An arginine on a helix stood out at this site, in a surface made mostly of strands and loops. It belonged to the target, a pectinesterase from rosids, an enzyme that removes methyl esters from pectin. The binder was a 64-residue miniprotein. All the structures and binding effects that follow were model predictions, and none was measured in an experiment.

The target sequence was: MLVGDGIGKTIITGSKSVGGGTTTFRSATVAAVGDGFIAQDITFRNTAGAKNHQAVALRSGSDLSVFYRCSFEGYQDTLYVHSDRQFYRECNIYGTVDFIFGNAAAVFQNCNIFARNPPNKVNTITAQGRTDANQNTGISIHNSRGFGRLGFETGPELG

The starting binder was: MLELKLDSDDDDTPIGYIYENEKGRYVLELYREKGDKRKELAKRVESDDSRDVLKAFLEYRREV

The two are predicted to dock like this:
């Protein structure tokens, strides 16, 4: 279990973005790979601004991964739940558009979700792709609070 | 395992990794370019405390 010194104290930052010339997948500041990855008390951040389009703070393809008391901070596409089963508990997630997205079976419990000021005044929290009809995927958000600067236009049930 | 990237990296390959070895200790491995897309191990830190490898990465990043 990878343990930092707390949200806002251990901060891993990058600024790669699609607008800066990479792909969404490759823009991730950090990628969690290898099954059973567990992180606690760390901030993952992408500082590419909202005008730079897709810019991932963390991508996880780790089956049975757990993030506890972490912060995911970015704009468009902040948290890429790429594949497999993932659990997020007591986390903060900041973004503008599609800032929780991907094809994982991901559960968010007791999280705080913060909508930032988007370039087009429209926020979206979640986005999912379907690449295989037999995939058992979905983003489920439980007992979580939503916070907005411009309000929410779309998104899954909170709470 | 975590794959780590730096902003100045123009390669799609991660510049480093953090993982837990078979003895339950945390390892940081960081690579630098040797030339012509080859990479060599620049820094390795192993510790029983994951905070040590995280701090080592953040310090390395400030140096490069």
């Amino acid at each position: 279990m990878l343990v930092g010194d707390g949200i806002g104290k251990t901060i891993i930052t990058g600024s790669k973005s699609v607008g800066g010339g990479t792909t969404t997948f490759r823009s991730a500041t950090v990628a969690a790979v290898g099954d059973g990855f567990i992180a606690q008390d760390i901030t993952f951040r992408n500082t590419a601004g909202a005008k730079n389009h897709q810019a991932v703070a963390l991508r996880s393809g780790s089956d049975l991964s757990v993030f506890y008391r972490c912060s995911f901070e970015g704009y468009q596409d902040t948290l890429y739940v790429h594949s497999d089963r993932q659990f997020y508990r007591e986390c903060n997630i900041y973004g503008t558009v599609d800032f929780i997205f991907g094809n994982a079976a991901a559960v968010f419990q007791n999280c705080n979700i913060f909508a930032r000021n988007p370039p087009n005044k429209v926020n979206t929290i979640t986005a999912q792709g379907r690449t295989d009809a037999n995939q058992n995927t979905g983003i489920s958000i439980h007992n979580s609070r939503g916070f907005g600067r411009l309000g929410f236009e779309t998104g899954p049930e909170l709470g | 395992m975590l794959e780590l990237k730096l902003d100045s990296d123009d390669d799609d390959t991660p510049i480093g990794y953090i993982y837990e070895n078979e003895k339950g200790r945390y390892v940081l491995e960081l690579y630098r370019e040797k030339g012509d897309k080859r990479k060599e191990l620049a820094k390795r830190v192993e510790s029983d405390d994951s905070r040590d490898v995280l701090k080592a990465f953040l310090e390395y990043r400030r140096e490069v």

That arginine was target Arg26. The binder's first strand paired with the target strand carrying Ala31 and Val33, and the loop after it ran past target Ser15, Lys16 and Arg26. The binder's helix lay against target Leu2, Thr10 and Ile42. Each variant was made from the running best, initially this starting design.

Binding was assessed first for R51E; the variant was predicted to bind far less strongly than the running best. Arg51, on the binder's helix, had rested against target Val3 and formed a salt bridge with target Asp5. With glutamate, the model could not place the binder reliably. Facing one carboxylate with another probably caused repulsion.

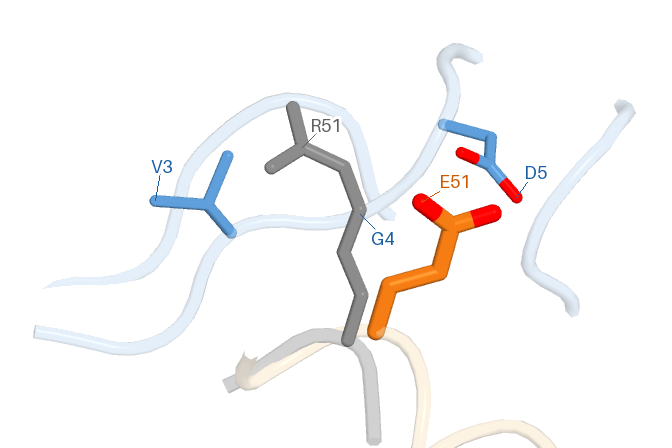
R51E near target Val3, Gly4 and Asp5, with the old side chain gray, the new one orange and target residues blue. In every panel, a dashed line is a polar contact in that particular model; the description keeps to bonds found in a majority of the models.

In terms of predicted binding, D12E+R51S was a step backward from the running best. Asp12, in the binder's loop, had formed a salt bridge with target Arg26. Glutamate kept the charge but lengthened its reach, while serine removed the positive charge facing target Asp5. No dependable complex emerged, and this variant alone could not separate the two effects.

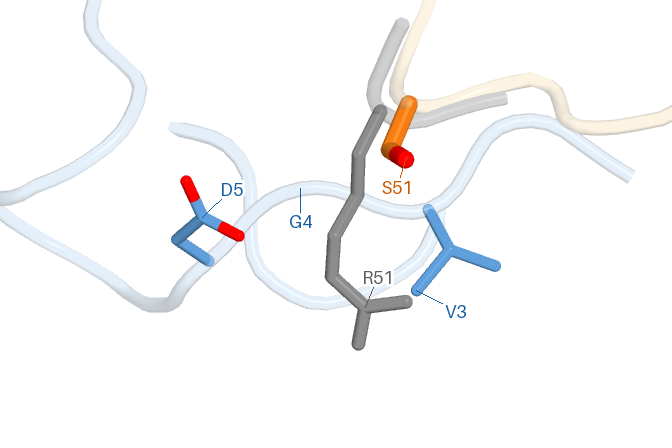
R51S beside target Val3, Gly4 and Asp5.

With D9E+S50Q, modelled binding dropped sharply. Binder Asp9 had used its loop backbone to hydrogen-bond with target Lys16. Ser50, on the binder's helix, had sat against target Leu2 and bonded to the backbone of target Val3. Glutamine may have been too long for that spot, but the binder's placement became uncertain and either replacement could have contributed.

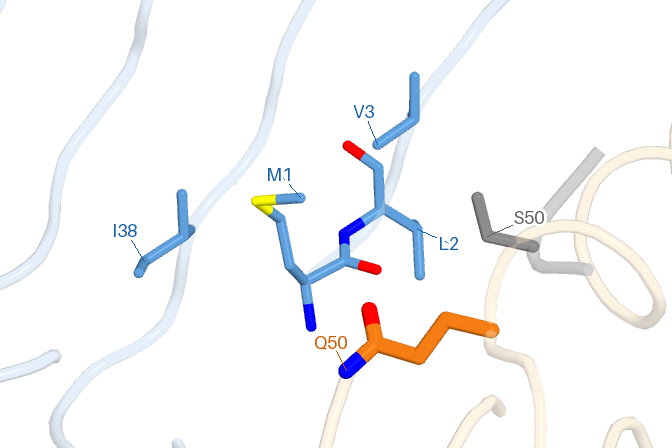
S50Q among target Met1, Leu2, Val3 and Ile38.

When introduced into this binder, L6F had essentially no effect on predicted binding. Leucine and phenylalanine both only grazed target Lys16 from the loop, so the larger ring apparently found nothing to grip. Binder Ile18 gained contact with target Leu2, but the starting design stayed in place.

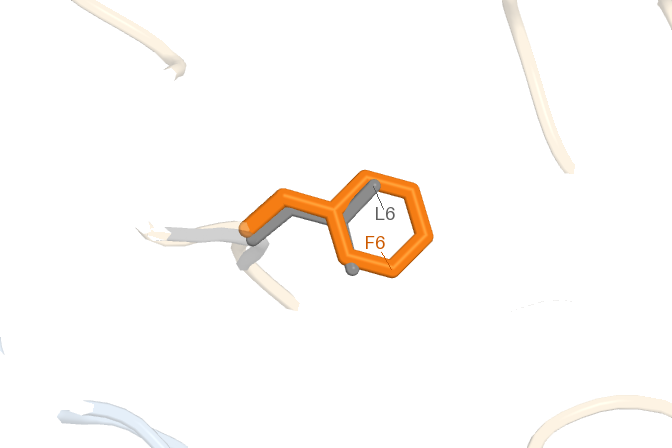
L6F, with no target residue near enough to be drawn.

Given K5R+I18K, the variant was expected to fall far short of the running best. Binder Lys5, in the loop, had hydrogen-bonded to the backbone of target Arg26, and Ile18, on the second strand, had lightly touched target Leu2. No reliable arrangement was found. A charge beside that greasy leucine was one plausible cost, and the bulkier arginine another.

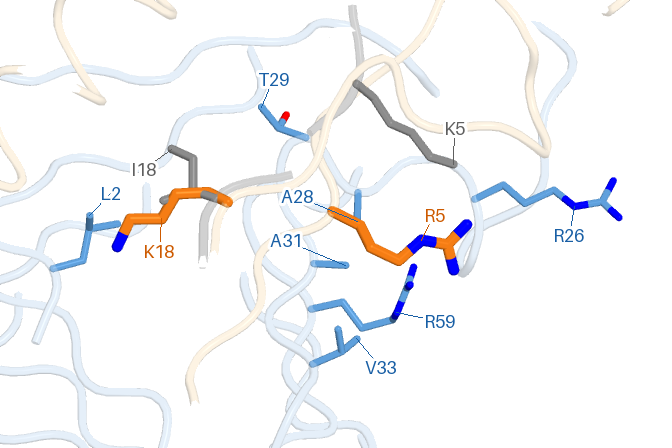
K5R+I18K laid onto the earlier design's pose, near target Leu2, Arg26, Thr29 and Ala31.

The binder was next changed by D9N+S50A, and the prediction was impaired binding, with no settled complex. Asparagine removed a loop charge near target Lys16, and alanine removed the hydroxyl that had bonded to target Val3. Both variants lacking binder Ser50 had now done poorly, which suggested that a small hydrogen-bonding group suited it, although both had also changed Asp9.

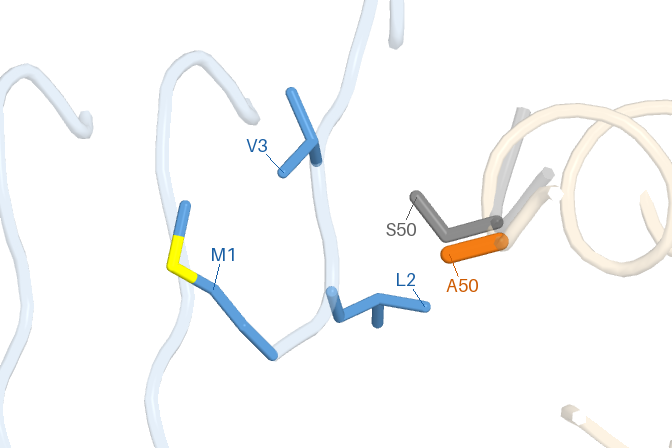
S50A beside target Met1, Leu2 and Val3.

The D7Y+L54K variant was computed to bind far less strongly than the running best. Binder Asp7 had tucked against target Gly14 and Ser15, bonding to the serine's backbone and side chain. Leu54, on the helix, had nestled among target Leu2, Thr10 and Ile42. The model lost any clear placement, perhaps because a ring crowded the polar niche, a charge entered the nonpolar patch, or both.

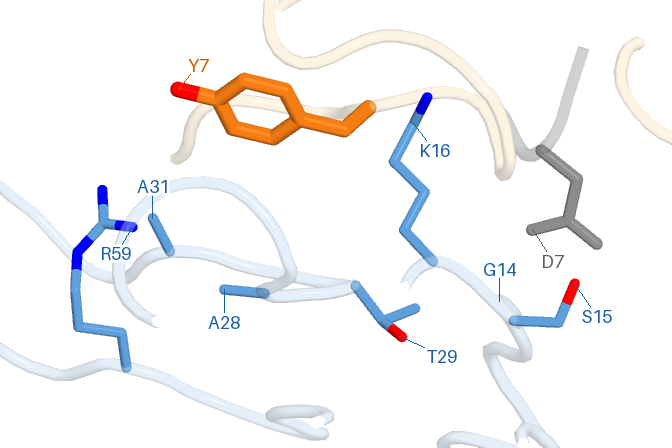
D7Y laid onto the earlier design's pose, near target Gly14, Ser15 and Lys16.

For predicted binding, E3L+K5E was neither a gain nor a loss, and it was not kept. The binder did shift, however. Glu3, on its first strand, had paired with the backbone of target Ala31; Leu3 paired with target Val33 and Gly34 instead and leaned on target Phe37. Position 5 gave up its bond to target Arg26 and took over the pairing with Ala31. The strand had seemingly slid into an equally acceptable register.

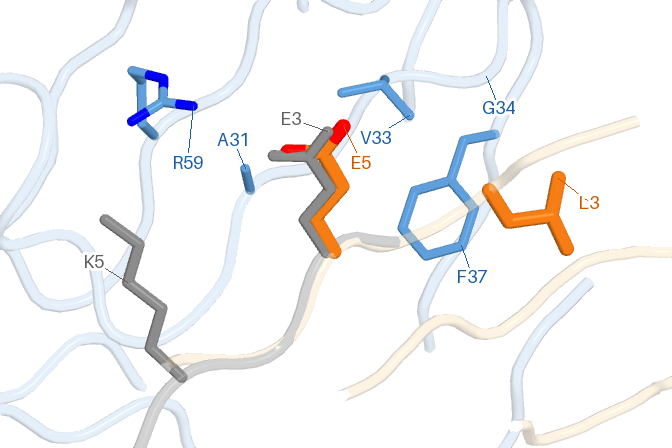
E3L+K5E, with the old binder laid onto the new pose, near target Ala31, Val33, Gly34 and Phe37.

R51S was then tried alone; binding held steady, per the model, and the running best was unchanged. Serine hardly reached target Val3 or Asp5, and a few loop contacts faded. The salt bridge therefore seemed dispensable, which supported repulsion as the trouble with R51E. It also pointed to D12E, alone or in combination, as the cause of the earlier paired loss.

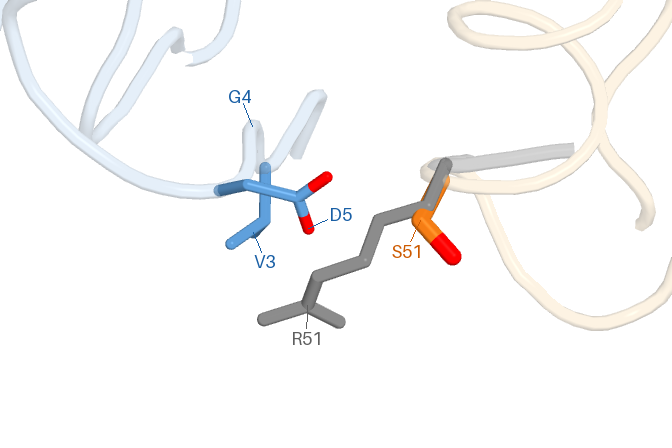
R51S near target Val3, Gly4 and Asp5.

Introducing L6G+D12L left predicted binding about where it was, and the pair was set aside. Binder Leu12 still lay against target Arg26, though without a salt bridge, while Gly6 made a backbone hydrogen bond to target Lys16 where leucine had only brushed it. Other contacts were traded too. An acid at binder position 12 did not appear essential.

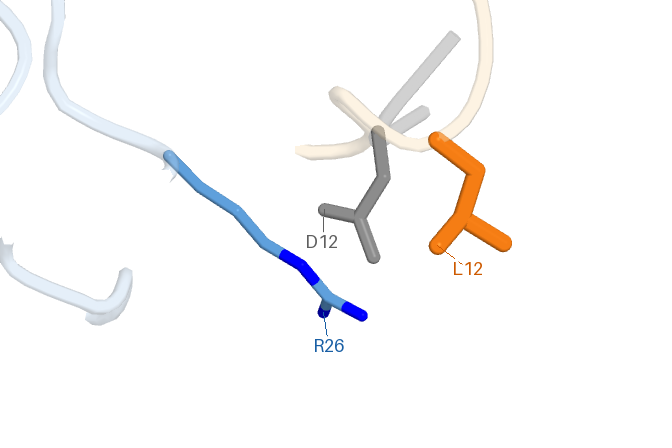
D12L beside target Arg26.

With D7S+L54Q, the variant was expected to fall well below the running best, and it had no trustworthy placement. Serine offered target Ser15 a shorter, uncharged partner, and glutamine put a polar amide against target Leu2 and Ile42. Even these milder replacements were poorly tolerated, so at least one of binder Asp7 and Leu54 probably mattered greatly.

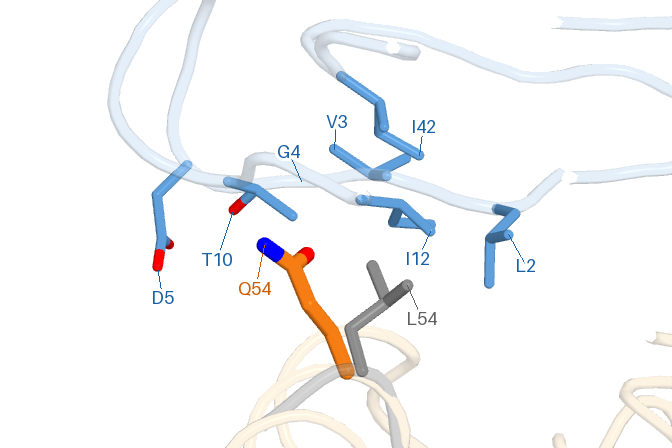
L54Q laid onto the earlier design's pose, near target Leu2, Thr10, Ile12 and Ile42.

The binder was changed by K5F. What followed was a large predicted enhancement, and this became the running best. Lysine's bond to the backbone of target Arg26 gave way to a phenyl ring against target Val30, and covering that nonpolar side chain plausibly helped. Elsewhere, binder Asp10 bonded to target Arg26, Ile18 met target Leu2, and Glu20 bonded to the backbone of target Met1.

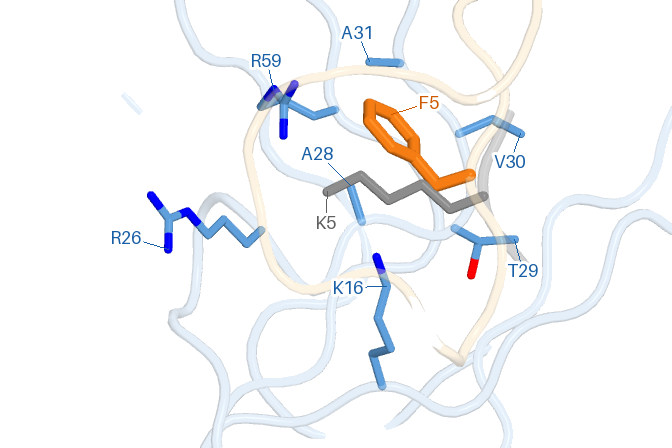
K5F among target Arg26, Ala28, Thr29, Val30 and Ala31.

Binding was assessed for L6P+D9P; the variant was predicted to bind less strongly than the new running best. Binder Pro6 gained a backbone bond to target Lys16, but Pro9 lost one and merely skimmed that region. Binder Asp10 also let go of target Arg26. Proline restricts the backbone and lacks an amide hydrogen, so two may have constrained the loop unfavorably.

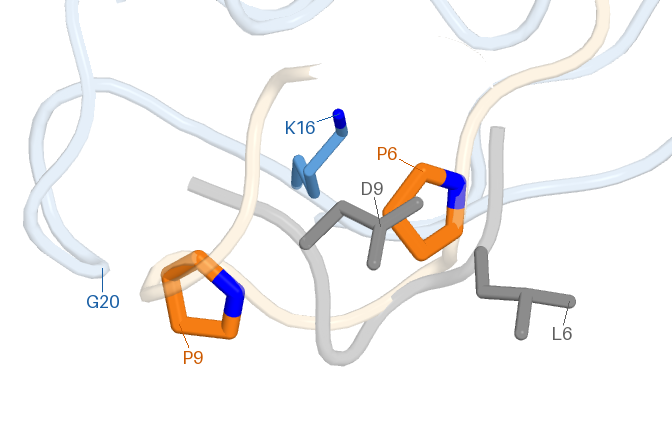
L6P+D9P, with the old binder laid onto the new pose, near target Lys16 and Gly20.

In terms of modelled binding, L58M+R61Q was an improvement, and both helix replacements were carried forward. Binder Leu58 had touched target Ile12, whereas the more flexible methionine lay against target Thr10. Gln61 kept arginine's hydrogen bond to the backbone of target Thr13, without the charge. Binder Leu4 now reached target Ile12 and Val30, while Phe5 left Val30. Better overall packing may have explained the gain, but neither replacement could be credited alone.

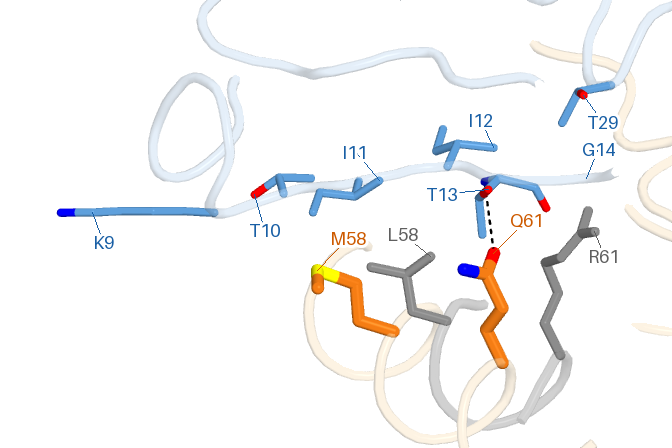
L58M+R61Q along target Thr10, Ile11, Ile12 and Thr13.

With F5V+D10N, binding dropped, per the model. Binder Phe5 had by now paired with the backbone of target Thr29; valine paired with target Ala31 and touched target Val33 instead. Position 10, in the loop, only exchanged a faint contact with target Lys16 for one with Arg26. Binder Leu4 lost target Ile12, so the strand may have settled less snugly.

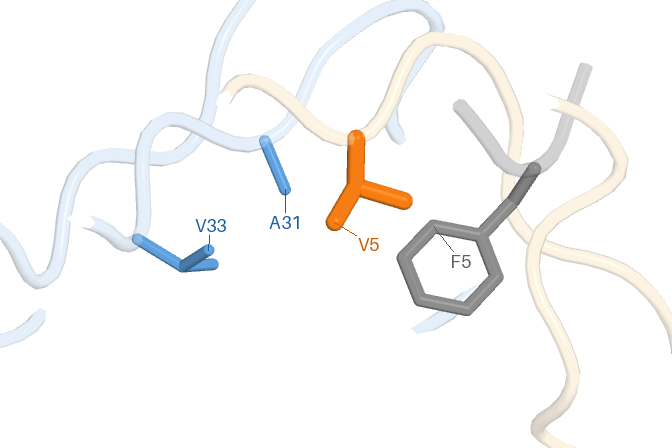
F5V, with the old binder laid onto the new pose, near target Ala31 and Val33.

When introduced together, L6D+R51Y impaired predicted binding. Binder Leu6 had paired with the backbone of target Thr29, but aspartate only grazed target Lys16. Tyr51 lay over target Gly4 and Asp5, replacing the salt bridge with a hydrogen bond. Since serine had been tolerated there earlier, the lost pairing and binder Leu4's departure from target Ile12 and Val30 seemed likelier causes.

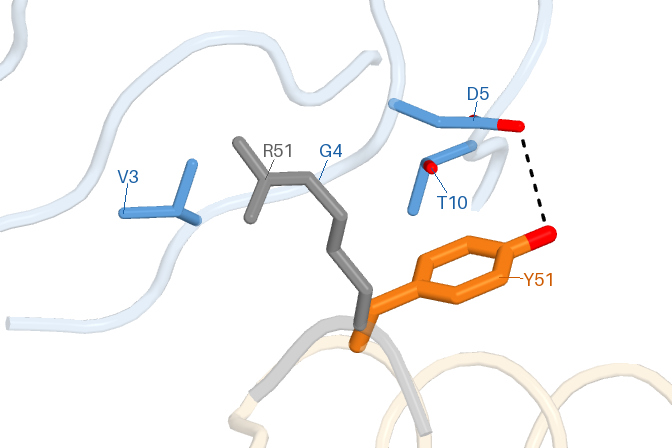
R51Y near target Val3, Gly4, Asp5 and Thr10.

Given F57Y, the variant was expected to equal the running best, and it was not adopted. Both rings reached from the binder's helix to target Ile12, so the added hydroxyl apparently offered little. Binder Phe5 regained target Val30 while Leu4 and Leu6 lost contacts, changes that may have offset one another.

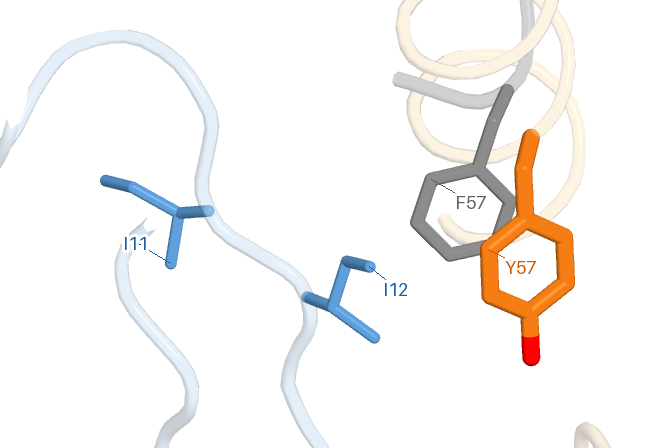
F57Y beside target Ile11 and Ile12.

The binder was changed by M1W+L6Q, and a large impairment was predicted. At the start of the strand, tryptophan kept methionine's backbone pairing and side-chain contact with target Val33. Binder Gln6 lost the pairing with target Thr29, Leu4 left target Ile12, and Ser8 lost its backbone bond to target Lys16. That loosening may have contributed, but the contacts did not fully explain the size of the loss.

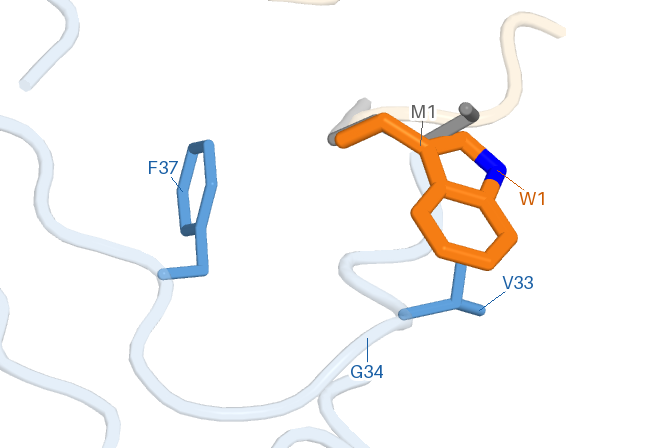
M1W near target Val33, Gly34 and Phe37.

The D12R+K55R variant was predicted to bind more strongly than the running best, and it took its place. On the binder's helix, Lys55 had made no consistent contact, whereas Arg55 formed a salt bridge with target Asp5. In the loop, Arg12 exchanged a salt bridge with target Arg26 for close packing between like charges. Arginines can stack their flat ends, which may have softened the repulsion. The new salt bridge was the simpler explanation, though neither replacement was tested alone.

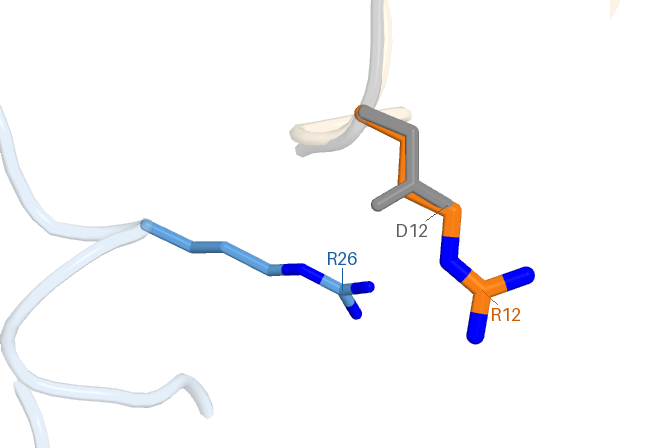
D12R beside target Arg26.

That variant was the best overall. It carried K5F+D12R+K55R+L58M+R61Q, had a confidently modelled interface, and was predicted to bind far better than the starting design.

Its sequence was: MLELFLDSDDDRTPIGYIYENEKGRYVLELYREKGDKRKELAKRVESDDSRDVLRAFMEYQREV

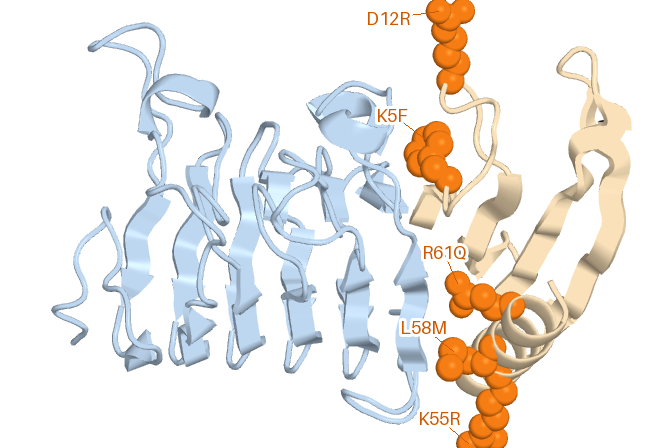
The final complex, with the target pale blue, the binder pale orange and side chains that differ from the start as orange spheres.

So what did this target want? The predictions favored a binder strand and adjoining loop that paired with target Val33, Ala31 and Thr29, backed by nonpolar side chains. Binder Leu2 sat among target Leu2, Val30, Ala32 and Phe37, and Leu4 covered target Ile12 and Val30. Phenylalanine at binder position 5 gave the clearest single gain, although its contacts varied. On the helix, Leu54, Phe57 and Met58 extended the packing across target Thr10, Ile11, Ile12 and Ile42, with tyrosine also acceptable at 57.

Around that core, the predictions favored short polar groups, with binder Asp7 at target Ser15 and Ser50 at target Val3, though the evidence came from paired replacements. They also favored a positive charge facing target Asp5, supplied finally by Arg55. Target Arg26, conspicuous as it was, did not require an acidic partner at binder position 12.

The clearest thing to avoid was an acid at binder position 51. Less certainly, the predictions argued against polar or charged residues at 54, lysine at 18, prolines in the loop, and polar replacements of Leu6 once its backbone had paired with the target.